The target is a polyketide cyclase from Actinomycetes.

Target sequence: MRWRRNPLRLEEAGPASVDEVWRRYTTPELWAGWAPQIRGVEHPLGRIAPDGMGVVLGPLGLRVPFVVEAVDDDAMRWGWTPAVGPVRVRMRHGVDRLGRGSRAWVEIDAPRPLALPYAPIARLALRRLVAA

Starting nanobody, numbered sequentially along the chain: EVQLVESGGGLVQPGRSLTLSCAASGFTVSTYFMGWYRQAPGKQRELVAAIVADFTYYADSVKGRFTISRDNAKNSIYLQMNSLRPEDTALYYCARIRAYRGGTYSAVWGQGTQVTVSS

Folding the sequences together gives this model.
């Protein structure tokens, strides 16, 4: 898959361990607990996997289908593609060790009118993701 | 009332084909994450195939042999099962796949249809 030349990259550091952040990333049932835009998720597996699919449930009944593109447990990286109406929003995530804590990041490959308004929400989600 | 009714199971010889059907009522399949699970005796229920929007998923054990499809006009999903093997023997369930919403799970299951692959 090809990315846009300049995807929006955001990152936040916090006290949660890389293992704890990775569990939060890879367990869709936990997403509503750290991602403020997510009210729930329809996902058949307890854990993300390549080619795995689901629906993110947003505010006001919004339903966002998605597919998981890749999961790399060794590097703690994963990627997925939400479908926002006709637009496919490719996203890539990861977490790196920072002392006893972590730095989580996201790269958002979407048109600017969609990506820029989402950025504050995405930063808040990353802060909650790496929180204790 | 939300209901899922499976049909099309049976006894077939290895290498043969079957098509399972799942008719839904009480909701529209096109807007939900739908799938087929199977459960063999003594084993846990496993996801076999799923569909939402234009996305499809298949378990590794059935890739290339099974095809999930949706007919929105009939409010139904299907599972075309080709090149059947004895290890495909199971009770097959249609499901509206479970959602986690505000600390609550929900799922809708059918009653299941038996597929037996045996000489």
């Amino acid at each position: 898959m090809r990315w846009r030349r300049n995807p929006l990259r955001l990152e936040e550091a916090g006290p949660a361990s890389v293992d704890e952040v990775w569990r939060r990333y890879t367990t869709p049932e936990l997403w509503a607990g750290w991602a403020p835009q997510i009210r729930g998720v329809e996902h058949p597996l307890g854990r993300i996997a390549p080619d795995g699919m689901g629906v993110v449930l947003g505010p006001l009944g919004l339903r966002v289908p998605f597919v998981v593109e890749a999961v790399d447990d060794d590097a703690m990286r994963w990627g997925w593609t939400p479908a926002v109406g006709p637009v496919r929003v490719r996203m890539r995530h990861g977490v790196d060790r920072l002392g006893r804590g972590s730095r989580a990041w996201v790269e958002i490959d979407a048109p600017r009118p969609l990506a820029l308004p989402y950025a504050p929400i995405a930063r808040l989600a990353l802060r909650r993701l790496v929180a204790a | 009332e939300v209901q899922l009714v499976e049909s099309g199971g049976g006894l077939v010889q290895p290498g043969r084909s079957l098509t399972l059907s799942c008719a839904a009522s009480g909701f529209t399949v096109s807007t939900y994450f739908m799938g087929w699970y199977r459960q063999a005796p003594g084993k846990q229920r496993e996801l076999v195939a799923a569909i939402v929007a234009d996305f499809t998923y298949y378990a590794d054990s059935v890739k290339g042999r099974f095809t999930i499809s949706r007919d929105n006009a009939k409010n139904s999903i299907y599972l075309q099962m080709n090149s059947l093997r004895p290890e495909d023997t199971a009770l097959y369930y249609c499901a509206r796949i479970r959602a986690y919403r505000g600390g609550t799970y929900s799922a809708v299951w059918g009653q299941g249809t038996q597929v037996t692959v045996s000489s």

All effects on binding described here are estimated from computed structures, and none has been tested by experiment.

What happens when the binder's Tyr105, in CDR3, is mutated to Gln?

Prediction: The mutation is expected to be neutral. Tyr105 has no stable contact with the target, and Gln only grazes the target's Glu29, so little is given up or gained. The starting design stays in place.

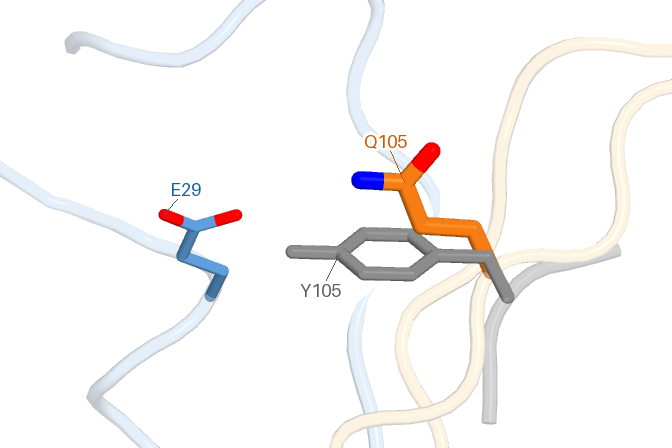
Tyr105 to Gln, with the old side chain in gray, the new one in orange and the target's Glu29 in blue. The close-ups each come from a single predicted structure, whose polar contacts are dashed; a bond that most other predictions lack is treated as absent in the text.

How does the binder respond to mutating Gly102 to Phe, also in CDR3?

Prediction: Modeled binding is essentially unchanged. Gly102 makes no lasting contact, and the added ring merely brushes the target's Arg39, probably burying too little surface to matter. Gly stays.

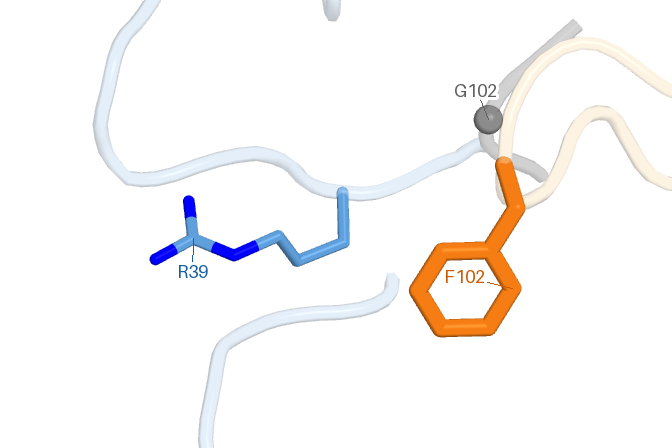
Gly102 to Phe, shown with the target's Arg39.

What if the binder's Tyr105 is mutated to Arg?

Prediction: This variant is predicted to be neutral and is not kept. Neither Tyr nor Arg engages the target consistently, so the new positive charge appears to find no partner.

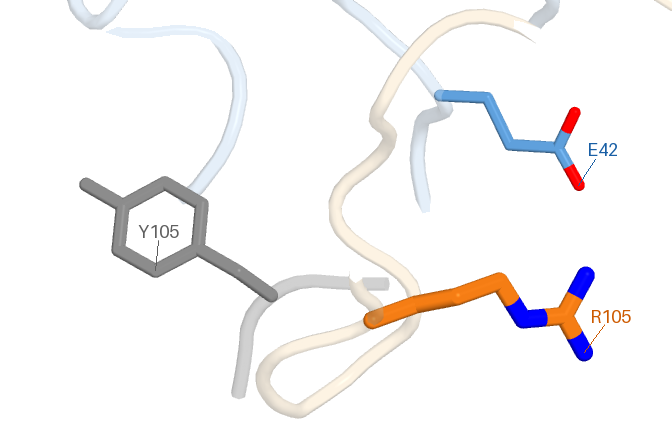
Tyr105 to Arg with the target's Glu42, the old binder superimposed on the new pose.

In the binder's CDR2, what is the effect of mutating Ile51 to Tyr?

Prediction: The mutation is predicted to diminish binding. Ile51 makes only glancing contact with the target's Met53, and with Tyr the complex cannot be modeled reliably. The larger ring may disturb the binder's own packing, though the contacts do not establish a cause. Ile is retained.

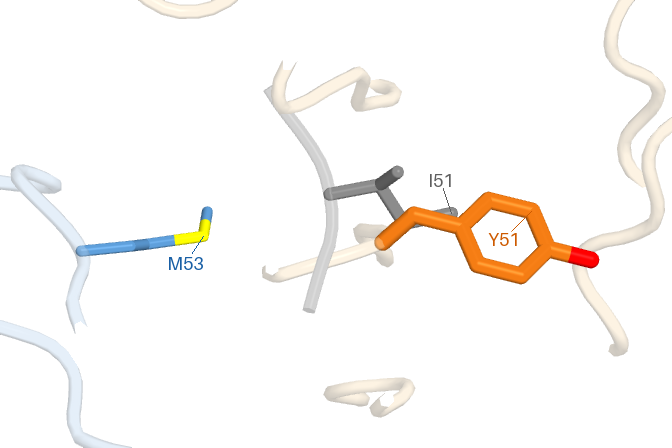
Ile51 to Tyr, shown with the target's Met53.

What follows from mutating Ile97 to Ser in the binder's CDR3?

Prediction: The computed effect is neutral, with some doubt. Ile97 rests against the target's Pro44, but the Ser variant has no dependable placement on the target, so the fate of that contact is unclear. The starting design remains the best so far.

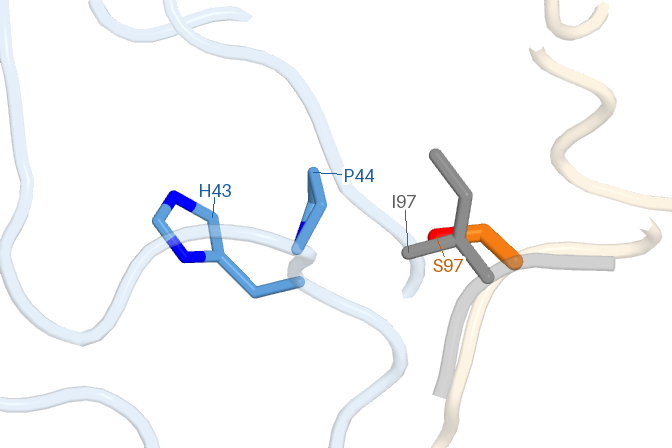
Ile97 to Ser, shown with the target's His43 and Pro44.

How does a variant with Tyr57 mutated to Ser, in CDR2, compare?

Prediction: It is predicted to boost binding, and it becomes the best design so far. Both side chains lie against the target's Met53, so the differences arise elsewhere. The binder's Tyr100 leaves the target's Glu29, settles against Pro44 and forms a backbone-to-backbone hydrogen bond with His43. Meanwhile, the backbone of the binder's Thr31 loses its hydrogen bond to the target's Arg63. A smaller residue at position 57 may let the nanobody seat itself differently.

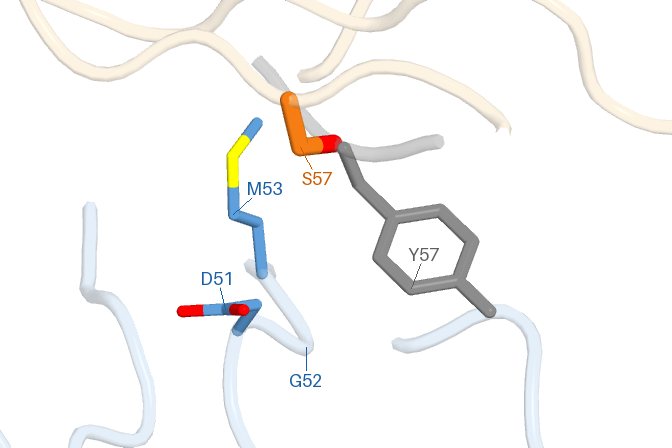
Tyr57 to Ser, shown with the target's Asp51, Gly52 and Met53.

With Ser57 carried forward, what does mutating Val52 to Phe in the binder's CDR2 do?

Prediction: The mutation is expected to be strongly deleterious. Val52 nestles against the target's Met53 and Pro65, whereas the Phe variant yields no trustworthy arrangement of the complex. Both residues are hydrophobic, which suggests that the ring's size or shape is the problem. Val stays.

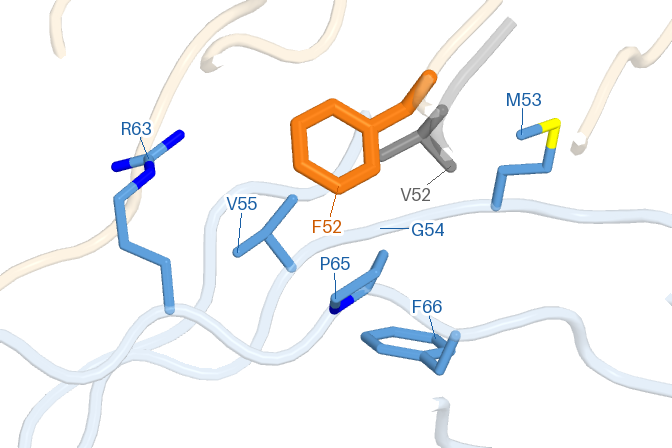
Val52 to Phe, with target residues including Met53, Val55 and Pro65.

What if Phe55, in the same binder loop, is mutated to Thr?

Prediction: Modeled binding is greatly diminished, so Phe is kept. Its ring contacts the target's Met53, Pro65, Phe66, Val67, Ala83 and Arg88, a broad and mostly nonpolar patch. With Thr, the binder's position becomes uncertain. A short, polar side chain probably cannot cover that surface.

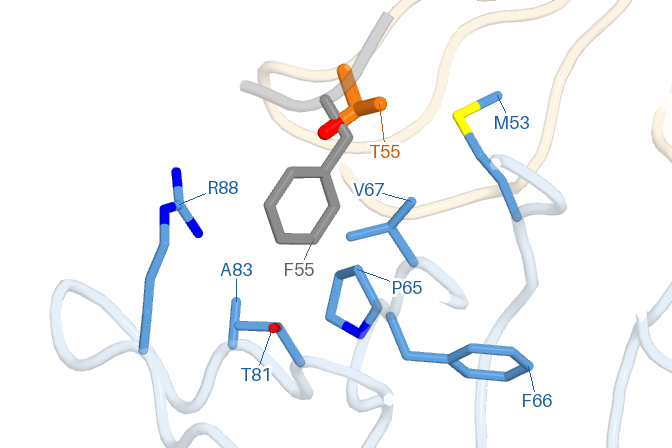
Phe55 to Thr, with target residues including Met53, Pro65, Phe66, Val67, Ala83 and Arg88.

Turning to the binder's CDR1, how does Tyr32 to Phe fare?

Prediction: It is predicted to be neutral, and Tyr remains. Either ring lies against the target's Arg63, suggesting that the hydroxyl group contributes little.

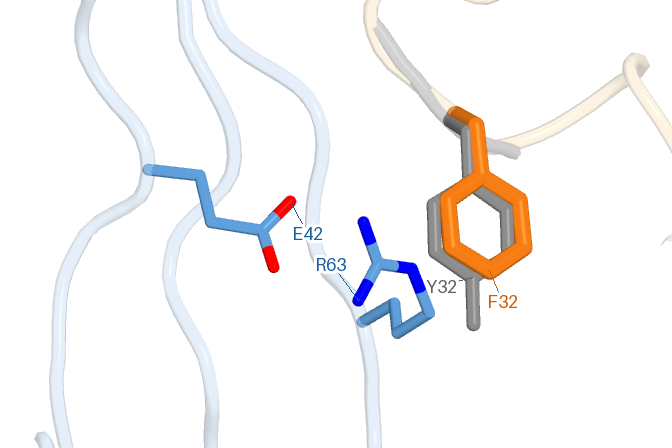
Tyr32 to Phe, shown with the target's Glu42 and Arg63.

What comes of mutating the binder's Asp54 to Glu in CDR2?

Prediction: No appreciable change in binding is expected. Both acidic side chains form a salt bridge with the target's Arg88. Elsewhere, the binder's Arg98 gains a salt bridge with the target's Glu42, while the binder's Phe55 loses contact with Arg88. These shifts may offset each other, and Asp is retained.

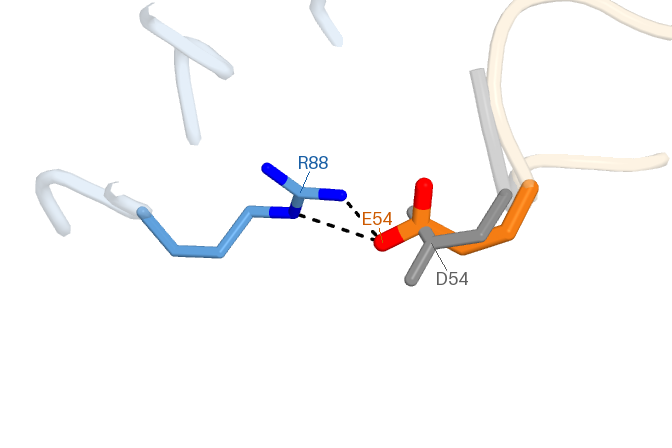
Asp54 to Glu, shown with the target's Arg88.

Back in the binder's CDR3, what happens when Tyr105 is mutated to Val?

Prediction: The mutation is predicted to be beneficial, and Val105 joins Ser57 in the best design so far. Tyr105 by now skims the target's Pro44, and Val does no more, so local contact does not explain the gain. Farther away, the backbone of the binder's Thr31 regains its hydrogen bond to the target's Arg63. In the binder's framework, Leu47 meets the target's Pro44 and Lys63 forms a salt bridge with the target's Asp51. Val may act indirectly, through the shape of the loop.

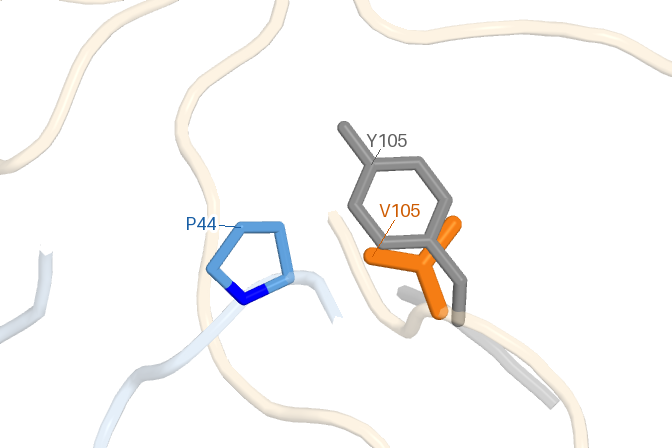
Tyr105 to Val, shown with the target's Pro44.

What is the effect of mutating the binder's Tyr100 to Glu, also in CDR3?

Prediction: This variant is predicted to diminish binding sharply and is set aside. Tyr100 makes a backbone hydrogen bond with the target's His43 and lies along Pro44, Leu45 and Gly46 in the same loop. Glu holds no persistent contact. Although its backbone could make the same bond, the ring's packing may be what keeps that backbone in position.

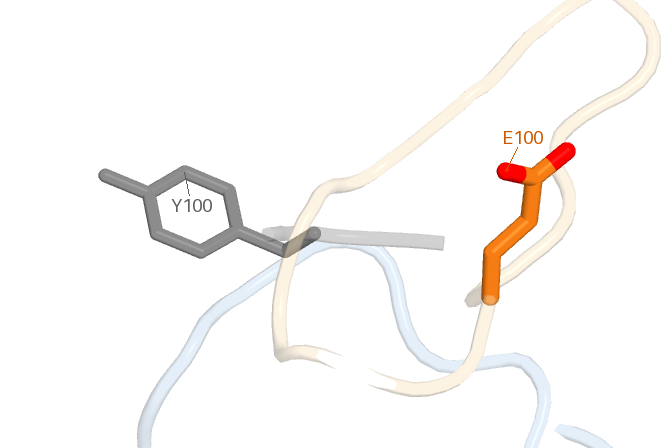
Tyr100 to Glu, with the old binder superimposed on the new pose and no target residues drawn.

How does the binder respond to mutating Val52 to Trp?

Prediction: A strongly deleterious effect is computed. Val52 fits against the target's Met53 and Pro65, but with Trp no convincing binding geometry emerges. As with Phe, the ring is probably too bulky for the site, and Val stays.

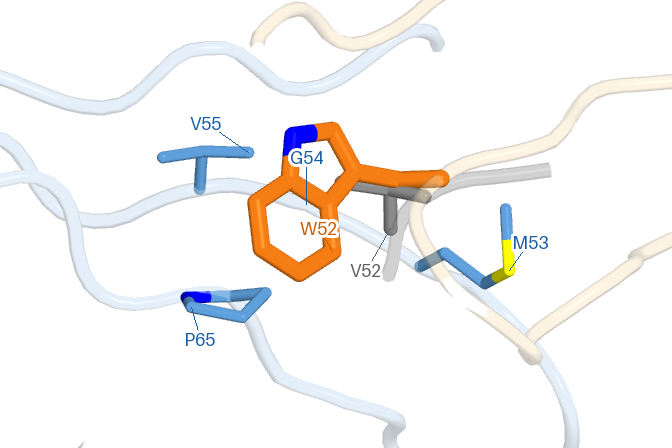
Val52 to Trp, shown with the target's Met53, Gly54, Val55 and Pro65.

What does mutating Phe33 to Leu in the binder's CDR1 do?

Prediction: It is predicted to boost binding substantially, and the best design so far now carries Leu33, Ser57 and Val105. Phe33 contacts the target's Pro44, Met53 and Gly54. Leu keeps Pro44 and Met53 but gives up Gly54, and the binder's Ser57 now also reaches the target's Asp51. One reading is that a smaller hydrophobic side chain lets the surrounding surfaces fit more closely, even though it touches less of the target itself.

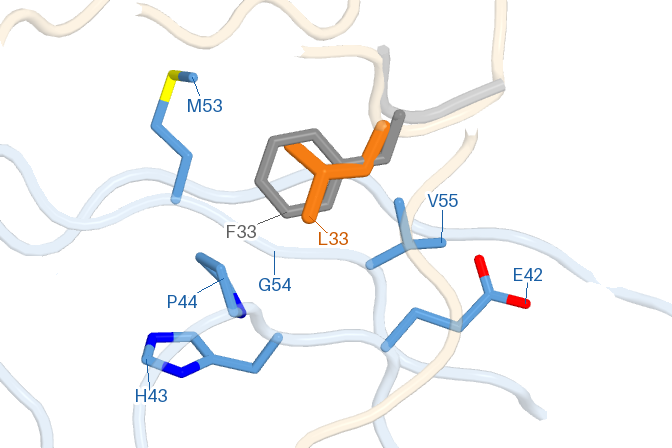
Phe33 to Leu, with target residues including Pro44, Met53 and Gly54.

On this background, what if the binder's Ser57 is mutated to Asn?

Prediction: The mutation is expected to be neutral, so Ser remains. Asn preserves the contacts with the target's Asp51 and Met53 and adds a hydrogen bond to the Asp51 backbone. That bond may only repay the cost of stripping water from the polar groups.

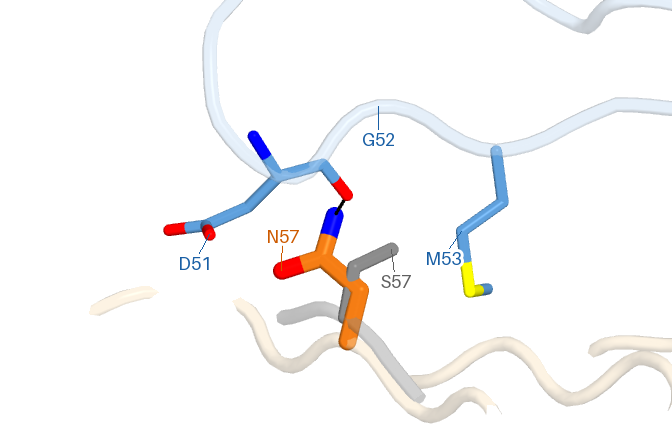
Ser57 to Asn, shown with the target's Asp51, Gly52 and Met53.

With Leu33 now in the binder, how does Val52 to Trp fare?

Prediction: Binding is again predicted to be greatly diminished. Trp keeps Val's contact with the target's Pro65 but trades Met53 for Val55. The binder's Ala53 and Ser57 lose the target's Pro65 and Asp51, respectively. New contacts do form, from the binder's Leu33 and Leu47 to the target's Glu42 and Leu45, along with a hydrogen bond from the binder's Tyr37 to the target's Pro44 backbone. Even so, the large ring seems to push CDR2 out of place, and it is not kept.

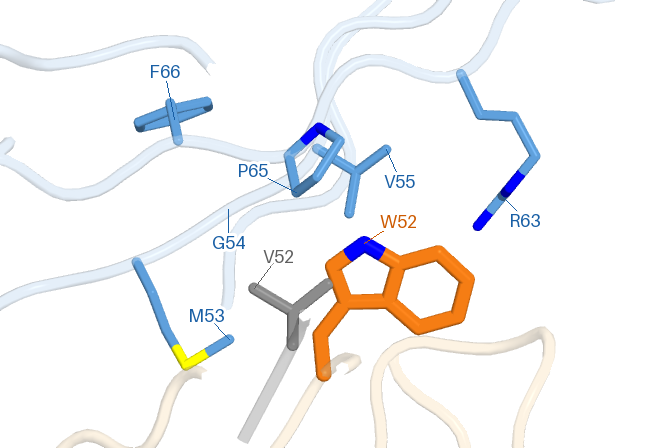
Val52 to Trp, with target residues including Met53, Val55, Arg63 and Pro65.

What about mutating the binder's Val52 to Leu?

Prediction: This mutation is predicted to be highly deleterious, leaving Val in place. Leu retains the target's Met53 and Pro65 and adds Gly54 and Val55. Its binder neighbors lose out, however: Ala53 parts from the target's Pro65, Asp54 from its salt bridge with Arg88, and Phe55 from Phe66. Even one extra carbon, with different branching, appears enough to unseat the loop.

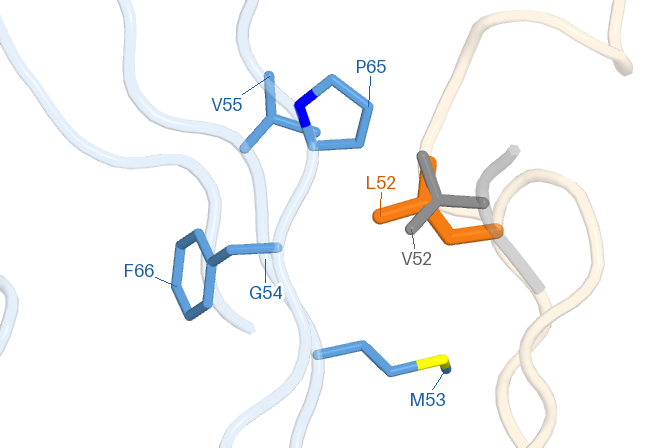
Val52 to Leu, shown with the target's Met53, Gly54, Val55, Pro65 and Phe66.

What happens when the binder's Tyr32 is mutated to Glu?

Prediction: The modeled effect is neutral, and Tyr stays. Glu replaces ring packing against the target's Arg63 with a salt bridge to it, but also brings a negative charge close to the target's Glu42. Attraction and repulsion may roughly cancel.

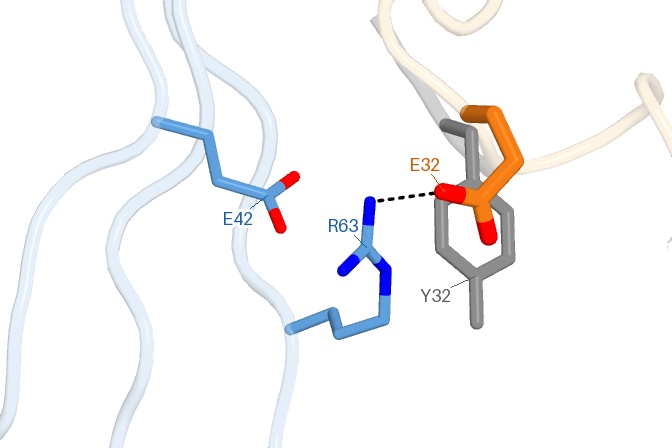
Tyr32 to Glu, shown with the target's Glu42 and Arg63.

The best design overall combines Phe33 to Leu, Tyr57 to Ser and Tyr105 to Val. It is predicted to bind far better than the starting nanobody, and its interface is modeled with confidence.

Final sequence: EVQLVESGGGLVQPGRSLTLSCAASGFTVSTYLMGWYRQAPGKQRELVAAIVADFTSYADSVKGRFTISRDNAKNSIYLQMNSLRPEDTALYYCARIRAYRGGTVSAVWGQGTQVTVSS

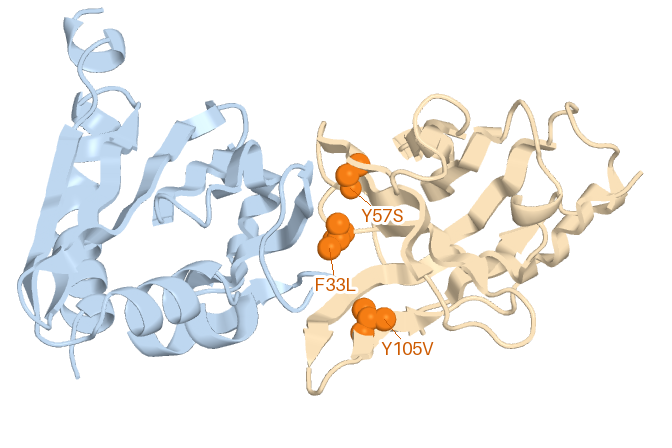
The whole final complex, with the target in pale blue, the binder in pale orange and the side chains that differ from the start as orange spheres.

Against this target, the predictions favor a closely fitted CDR2 on the strand surface around the target's Met53 and Pro65. The binder does best with a large aromatic ring, Phe55, spread over that patch and a compact, hydrophobic Val52 beside it. Position 57 favors a small polar residue, Ser or Asn, over Tyr. Charge pairs accompany this core: Asp or Glu at binder position 54 meets the target's Arg88, and the binder's Lys63 meets the target's Asp51.

The predictions also favor holding the target's loop from His43 to Gly46 with the binder's Tyr100, through both packing and a backbone hydrogen bond. Binder position 33 spans the two areas and suits Leu much better than Phe. Val is favored at position 105 despite little direct contact, while position 32 accepts Tyr, Phe or Glu against the target's Arg63.

The binder mutations to avoid, according to the predictions, are larger side chains at position 52, Tyr at position 51, and polar or charged replacements for the key rings, such as Thr at 55 or Glu at 100. An added contact is worth judging by what happens to its neighbors, because touching more of this target does not by itself improve predicted binding.